Substitutions in a nanobody against a PadR regulator

The target is a transcription regulator PadR N-terminal domain-containing protein from Micromonosporaceae.

Target sequence: MTTPRLLVLRALLADPAQERYGLELAGAAGLEPGTIYPILVAFETAGWLSSREEDVDVHAAGRPRRRYYRLTAAGETAARTALDSASARRRTANPRPAW

Starting nanobody sequence: EVQLVESGGGLVQAGGSLRLFCAASGFTFSRYDMAWLRQAPGKRREWVADIPLGGIPEYADSVKDRFTISRDNAKNTVSLQMNSLKPEDTAIYFCARDRWPKFGSAINVDDLYDYWGQGTQVTVSS

Predicted starting complex, target first:
Amino acid sequence: MTTPRLLVLRALLADPAQERYGLELAGAAGLEPGTIYPILVAFETAGWLSSREEDVDVHAAGRPRRRYYRLTAAGETAARTALDSASARRRTANPRPAW
Amino acid sequence: EVQLVESGGGLVQAGGSLRLFCAASGFTFSRYDMAWLRQAPGKRREWVADIPLGGIPEYADSVKDRFTISRDNAKNTVSLQMNSLKPEDTAIYFCARDRWPKFGSAINVDDLYDYWGQGTQVTVSS
Repeated sequence: MTTPRLLVLRALLADPAQERYGLELAGAAGLEPGTIYPILVAFETAGWLSSREEDVDVHAAGRPRRRYYRLTAAGETAARTALDSASARRRTANPRPAW
Repeated sequence: EVQLVESGGGLVQAGGSLRLFCAASGFTFSRYDMAWLRQAPGKRREWVADIPLGGIPEYADSVKDRFTISRDNAKNTVSLQMNSLKPEDTAIYFCARDRWPKFGSAINVDDLYDYWGQGTQVTVSS
């Protein structure tokens, strides 16, 4: 589990019922757009995310269709486990007290 | 109640610049994606730019590299800096809040937003 992947999981867990699209998640995670999409593909392949394409009439919108991602039940469990494990490793890896 | 109030419109010569502002109230601004749309006379309302929660913007091809959308979550404002203005940019400009929750089919761009203001007129003369 990499730091960029953990940042994405934290952003998703901030409101797990929310559907999010790639640029929104990149901004929330503090990642470049080119970094976000391979992570989203990996998480969807693992069954942690599901996605849907925005159902909009192309003639009406003039806006690119978005792909919305949502945590699955398995994804929510995996995300909480990954973030808990990272916090535990961070506690054991913290710098020594200043004394 | 949700309110969006646009300002900063006016008459400008082609090649000039304007900065639009949108003041938002009545909702937790920092939790919503925001946008600018515009409507030229006799035309359908069209999307101009998005600025999501994280602040990474996206632009319509017709305004890319000329317009800059930004937001200030401390002031509950969205701004649109418009440079190198052209007569075809003449329109009423609307600040809009992205729809939540996301639903099925959209017939037109208006269906993608749940609130917007009354708009501010931008007129670009040749």

All structures and outcomes described here are computed predictions, plausible but not checked by experiment.

Round 1 makes G54S in CDR2 of the starting nanobody, our first template, and predicted binding is sharply reduced. The glycine only grazes target G27 and A28, and the serine variant cannot be placed reliably on the target. There may be no room for a side chain here, or the loop may need a backbone shape that glycine adopts more easily.

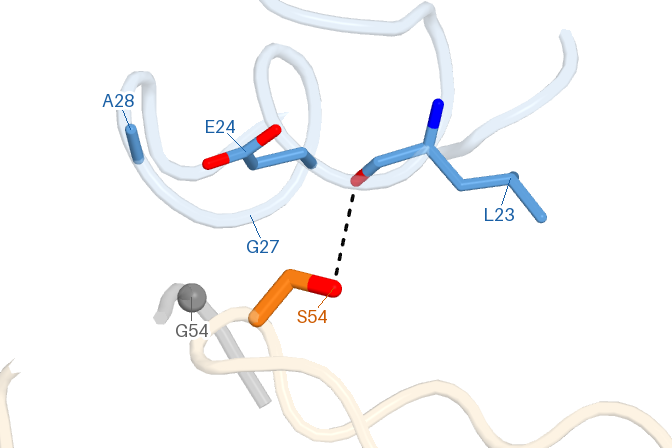
G54S near target L23, E24, G27 and A28, with the old side chain in gray, the new one in orange and target residues in blue. Only one of the repeated predictions is pictured each time, with dashes for its possible hydrogen bonds; a bond that most other predictions lack is treated as absent in the text.

Round 2 tries L53E+E58W, which comes out behind in the prediction. In the template, binder L53 rests against target E24 and binder E58 against target L23. The variant has no dependable modelled position. A glutamate beside target E24 could be repelled, but the bulky tryptophan could equally be responsible.

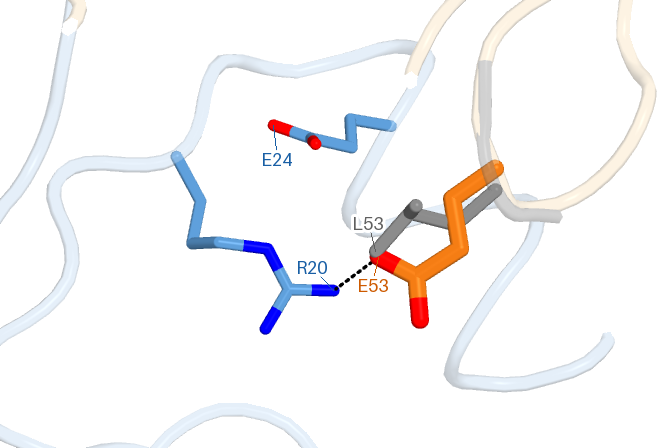
L53E beside target R20 and E24.

Round 3, D33E in CDR1, brings a large predicted loss. Binder D33 already lies against target E24, one negative charge beside another. Glutamate keeps that charge and extends its reach, which might worsen the repulsion or crowd the site, though the modelled complex is too uncertain to tell.

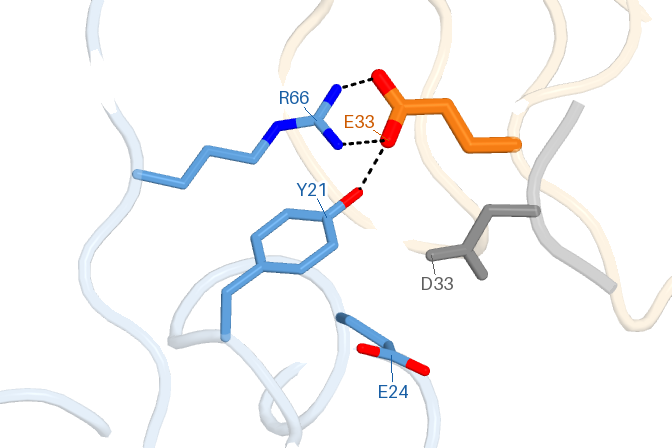
D33E with target Y21, E24 and R66.

In round 4, W100G+F103S changes CDR3, and predicted binding is improved. Binder W100 leans on target Q18, whereas the glycine just brushes target Y68. Binder F103 hardly reaches target R52, and the serine has no lasting contact.

Elsewhere, binder D98 gains a salt bridge to target R63, binder P101 settles against target E19, and binder D33 hydrogen bonds to target Y21, while binder P52, L53 and K102 lose some packing. Shedding two aromatic rings may let the loop seat better, although neither substitution can be credited alone. This variant becomes the template.

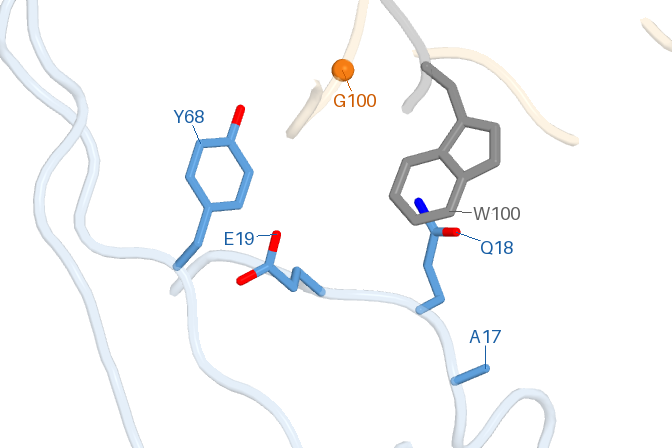
W100G near target A17, Q18, E19 and Y68.

Round 5 introduces L53R+L112K, and predicted affinity decreases steeply. Binder R53 forms salt bridges with target D15 and E24 that leucine cannot, but sits near target R20. In CDR3, binder L112 lies against target V56 and R63; the lysine trades this for a salt bridge to target E54 and a hydrogen bond to Y68, bringing its charge close to target R63 and R66. Binder D98 also loses its bridge to R63. The new salt bridges seem not to repay the repulsion and lost packing.

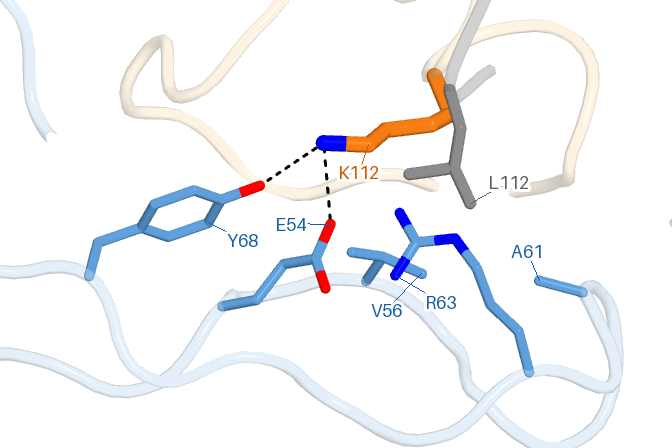
L112K among target E54, V56, A61, R63 and Y68.

Round 6 tests L53Y alone, leaving predicted binding essentially unchanged. The leucine skims target E24, while the tyrosine lies against target R20 and E24 and hydrogen bonds to R20. The contacts do not explain why this earns nothing, and the template keeps its leucine.

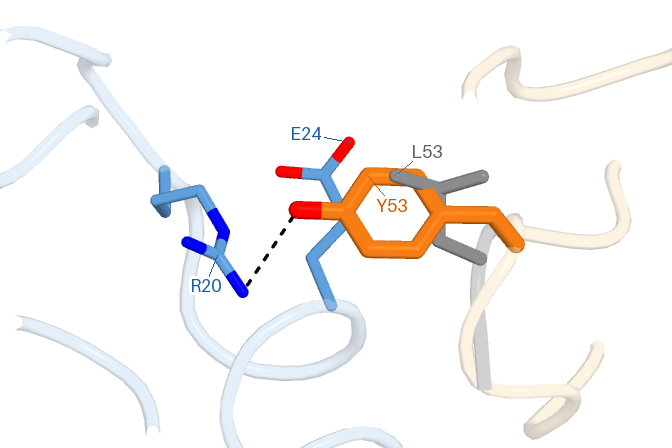
L53Y beside target R20 and E24.

With D33V in round 7, predicted affinity increases. Binder D33 hydrogen bonds to target Y21 but holds a negative charge next to target E24. Valine gives up the bond and packs against Y21, and binder P52 gains contact with both target residues. A small nonpolar side chain probably suits the tyrosine ring while relieving the repulsion. The substitution is carried forward.

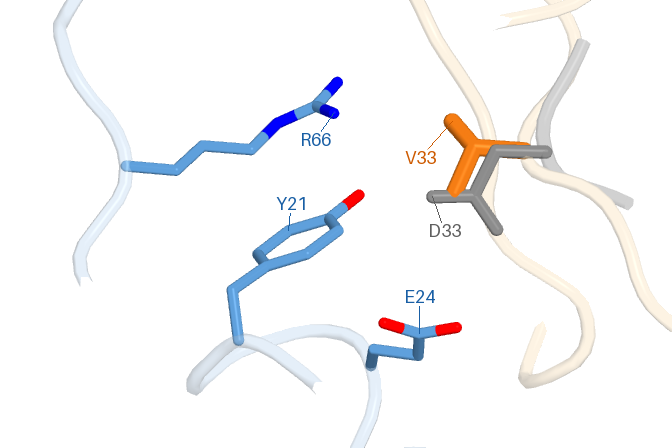
D33V with target Y21, E24 and R66.

Round 8, V33W+S105K, comes out far behind in the prediction. The tryptophan reaches beyond valine's partner, target Y21, to E24 and R66, but binder P52 loses its own contact with Y21. In CDR3, lysine still touches target D55 but lacks the serine's hydrogen bond. Crowding at binder position 33 is a plausible cause, though the lysine may contribute.

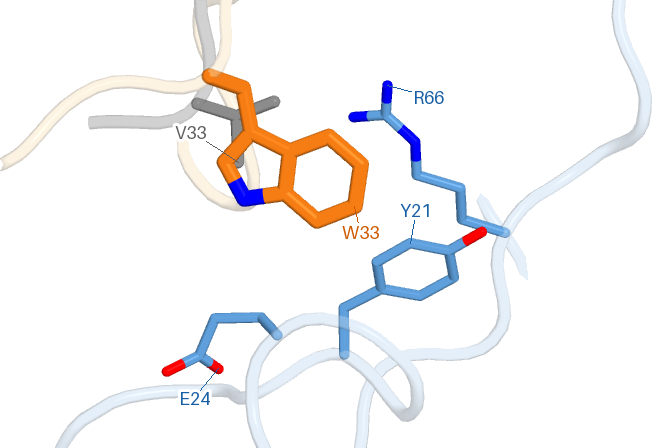
V33W with target Y21, E24 and R66.

Round 9 makes P101V+I107P in CDR3, and the predicted loss is large. Like the proline it replaces, binder V101 rests on target E19 and Y68, but the backbone hydrogen bond to target R52 disappears. Binder position 107 stays at the fringe of target D57 and A60. Proline restricts the backbone, so removing one and adding another may upset the loop more than these modest contact changes suggest.

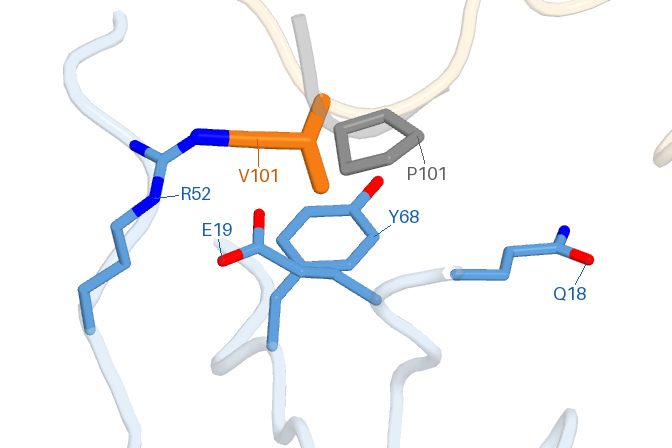
P101V near target Q18, E19, R52 and Y68.

In round 10, P57S+D98M greatly reduces predicted binding. Binder D98, in CDR3, forms salt bridges with target R63 and R66, whereas the uncharged methionine only grazes target R66 and Y68. Binder position 57 loses a faint contact with target L23, and binder P101 loses its backbone bond to target R52. The missing salt bridges are the likeliest cause, although the two substitutions are not tested separately.

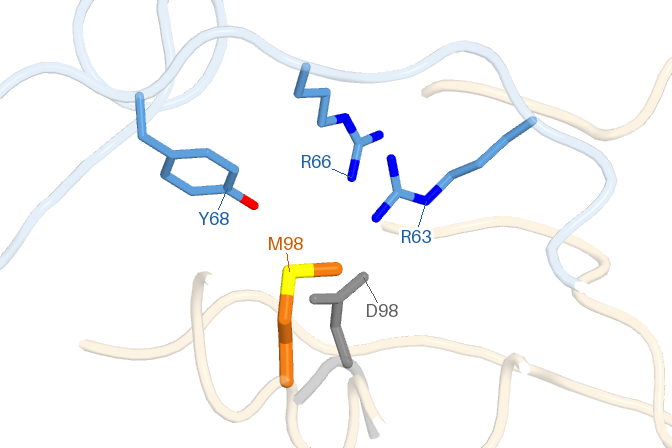
D98M beside target R63, R66 and Y68.

Round 11 brings G100E+S103R, and predicted affinity decreases. In the current template, the backbone of binder G100 hydrogen bonds to target Y68; glutamate loses that bond and scarcely meets target Q18. Binder S103 makes little contact, while the arginine bridges to target E19 but approaches the positive target residues R52 and R70. Between them, binder P101 loses both its packing and its backbone bond, suggesting that the larger, charged side chains unseat this stretch.

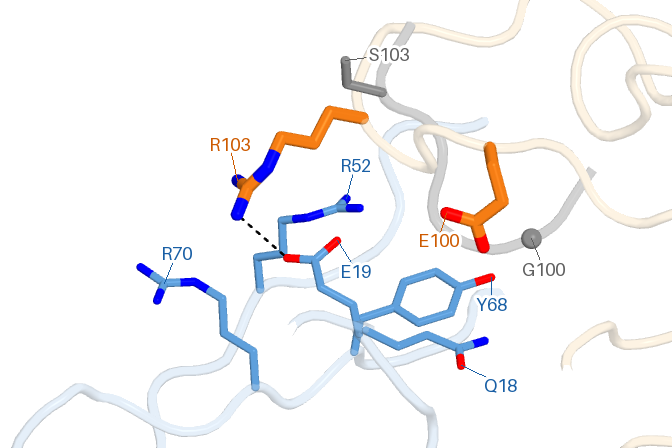
G100E+S103R among target Q18, E19, R52, Y68 and R70.

Round 12, P52V+L53P in CDR2, yields a predicted gain. Binder V52 keeps the proline's contacts with target Y21 and E24 and adds L23, and binder V33 now also meets E24. The new P53 only brushes target E24, where the leucine has no steady contact. Branched valine may fill this patch better, and the shifted proline may help shape the loop. Both substitutions join the template.

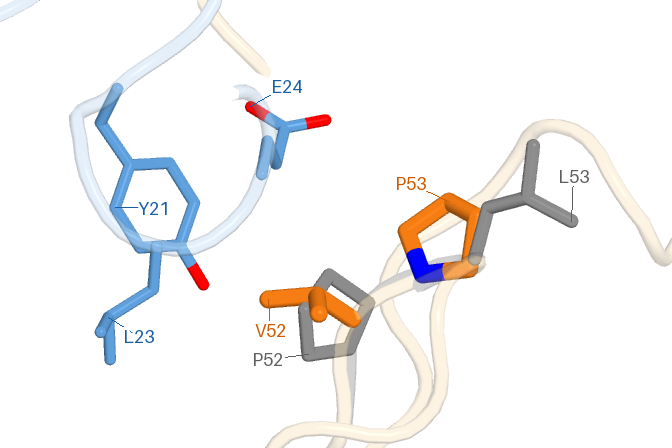
P52V+L53P against target Y21, L23 and E24.

Round 13 tries R31H+A106V, with predicted binding about the same. Histidine drops the salt bridge from binder R31, in CDR1, to target D15, and binder G100 and P101 lose their backbone bonds. Binder V106 keeps alanine's contact with target V56 and its backbone hydrogen bonds to target D55 and D57. Those bonds need no side-chain atoms, which probably explains the tolerance there. Neither substitution is kept.

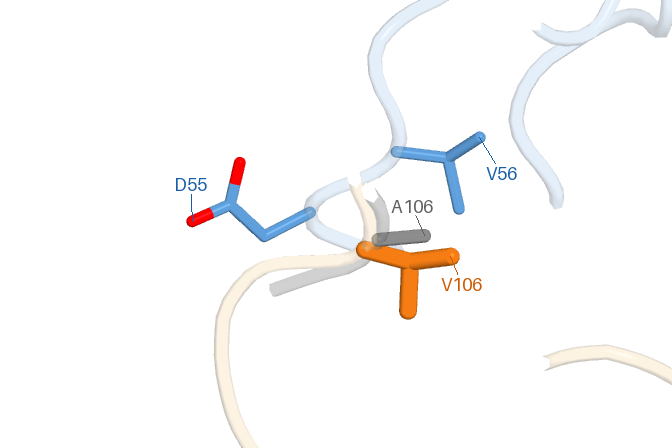
A106V alongside target D55 and V56.

Round 14 pairs V33N+K102Y and falls behind in the prediction. Asparagine hydrogen bonds to target Y21 and E24 but gives up valine's packing on Y21. Binder Y102 makes a backbone bond to target R52, which the lysine hardly reaches, while binder G100 and P101 lose theirs. The result fits a preference for nonpolar contact at binder position 33, without isolating it.

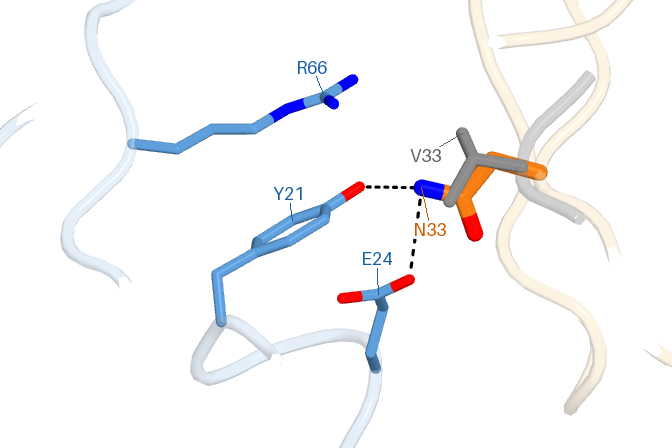
V33N with target Y21, E24 and R66.

In round 15, I107K+V109D leaves predicted affinity level. Binder position 107 remains marginal to target D57 and A60. Binder D109 loses valine's contact with target A61, and binder L112 picks up A61 while letting go of target R63. This edge of CDR3 appears able to absorb new charges, and the template stays as it is.

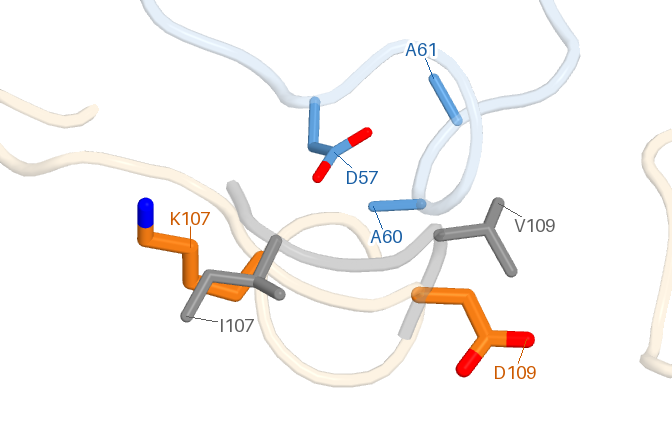
I107K+V109D near target D57, A60 and A61.

Round 16 makes R31L, and predicted binding is effectively unchanged. The arginine's salt bridge to target D15 disappears, and leucine finds no steady partner. The bridge therefore seems to add little, as is common for charge pairs that must compete with water. The template retains R31.

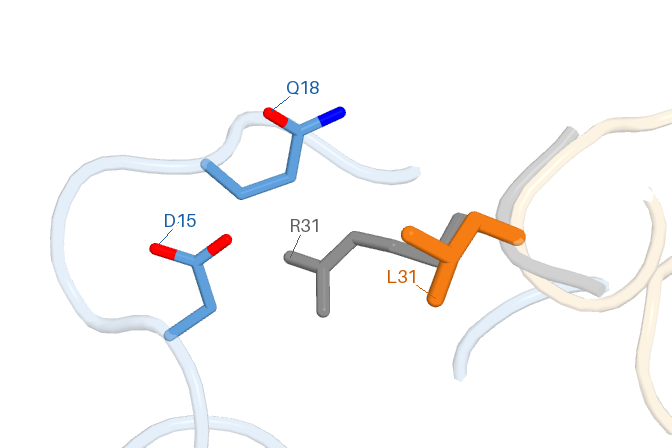
R31L near target D15 and Q18.

Round 17, S105Y+V109I, gives neither a predicted gain nor a loss. Tyrosine replaces the serine's hydrogen bond to target D55 with packing along target D55, V56 and D57, and isoleucine sits on target A61 as valine does. The broader contact may offset what is lost, including the bond from binder G100 to target Y68. The pair is not carried forward.

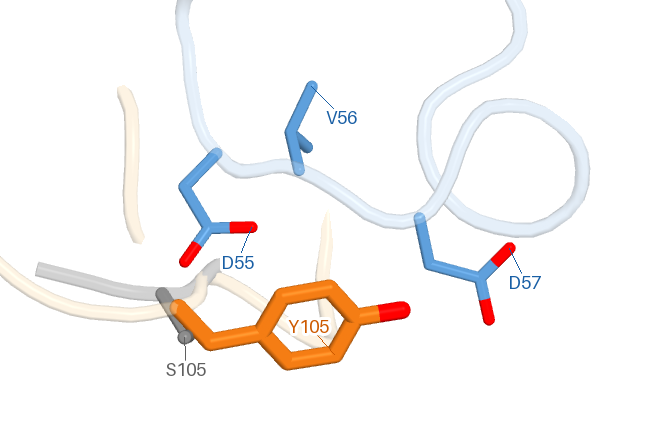
S105Y alongside target D55, V56 and D57.

Round 18 introduces K102W+S105N, which roughly ties with the template in the prediction. Binder W102 turns the lysine's faint contact with target R52 into a backbone hydrogen bond, as binder G100 and P101 lose theirs. Binder N105 touches target D55 without the serine's hydrogen bond, again suggesting that this bond is dispensable. The template stands.

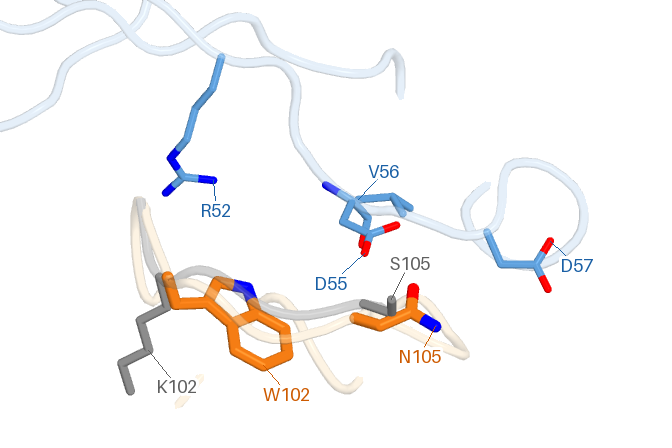
K102W+S105N with target R52, D55, V56 and D57.

The best design overall is the template from round 12. It carries D33V+P52V+L53P+W100G+F103S, comes out far ahead of the start in the prediction, and has a confidently modelled interface.

Its sequence: EVQLVESGGGLVQAGGSLRLFCAASGFTFSRYVMAWLRQAPGKRREWVADIVPGGIPEYADSVKDRFTISRDNAKNTVSLQMNSLKPEDTAIYFCARDRGPKSGSAINVDDLYDYWGQGTQVTVSS

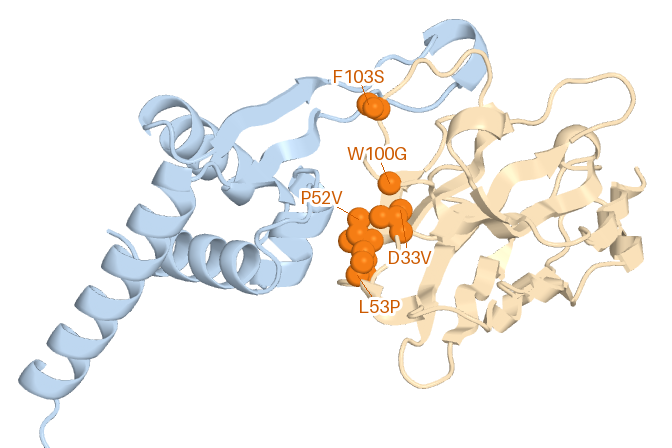
The whole final complex, with the target in pale blue, the binder in pale orange and the side chains that differ from the start as orange spheres.

Against target Y21, L23 and E24, the predictions favor compact nonpolar side chains, with valine at binder positions 33 and 52. Binder I56 extends that packing over target L23, A26, G27 and P33. Variants with an acidic, polar or very large residue at binder position 33 fare worse, and position 54 is best left as glycine.

At target R63 and R66, the predictions favor negative partners with nonpolar packing around them. Binder D98 bridges to both arginines and D50 to R66, while binder W47 and L112 lie against R63. Variants that remove the acid at position 98 or put lysine at 112 show large predicted losses, though each carries a second substitution.

Much of the remaining CDR3 contact runs through the backbone. The predictions favor glycine at binder position 100, proline at 101 and a small residue at 103, with position 106 paired to the backbone of target D55 and D57. Binder positions 31, 53, 102, 105 and 109 accept some variety, but extra contacts alone are no guarantee of a predicted gain. The changes to avoid appear to be those that move the CDR3 proline, crowd target Y21 or bring positive charge beside the target's arginines.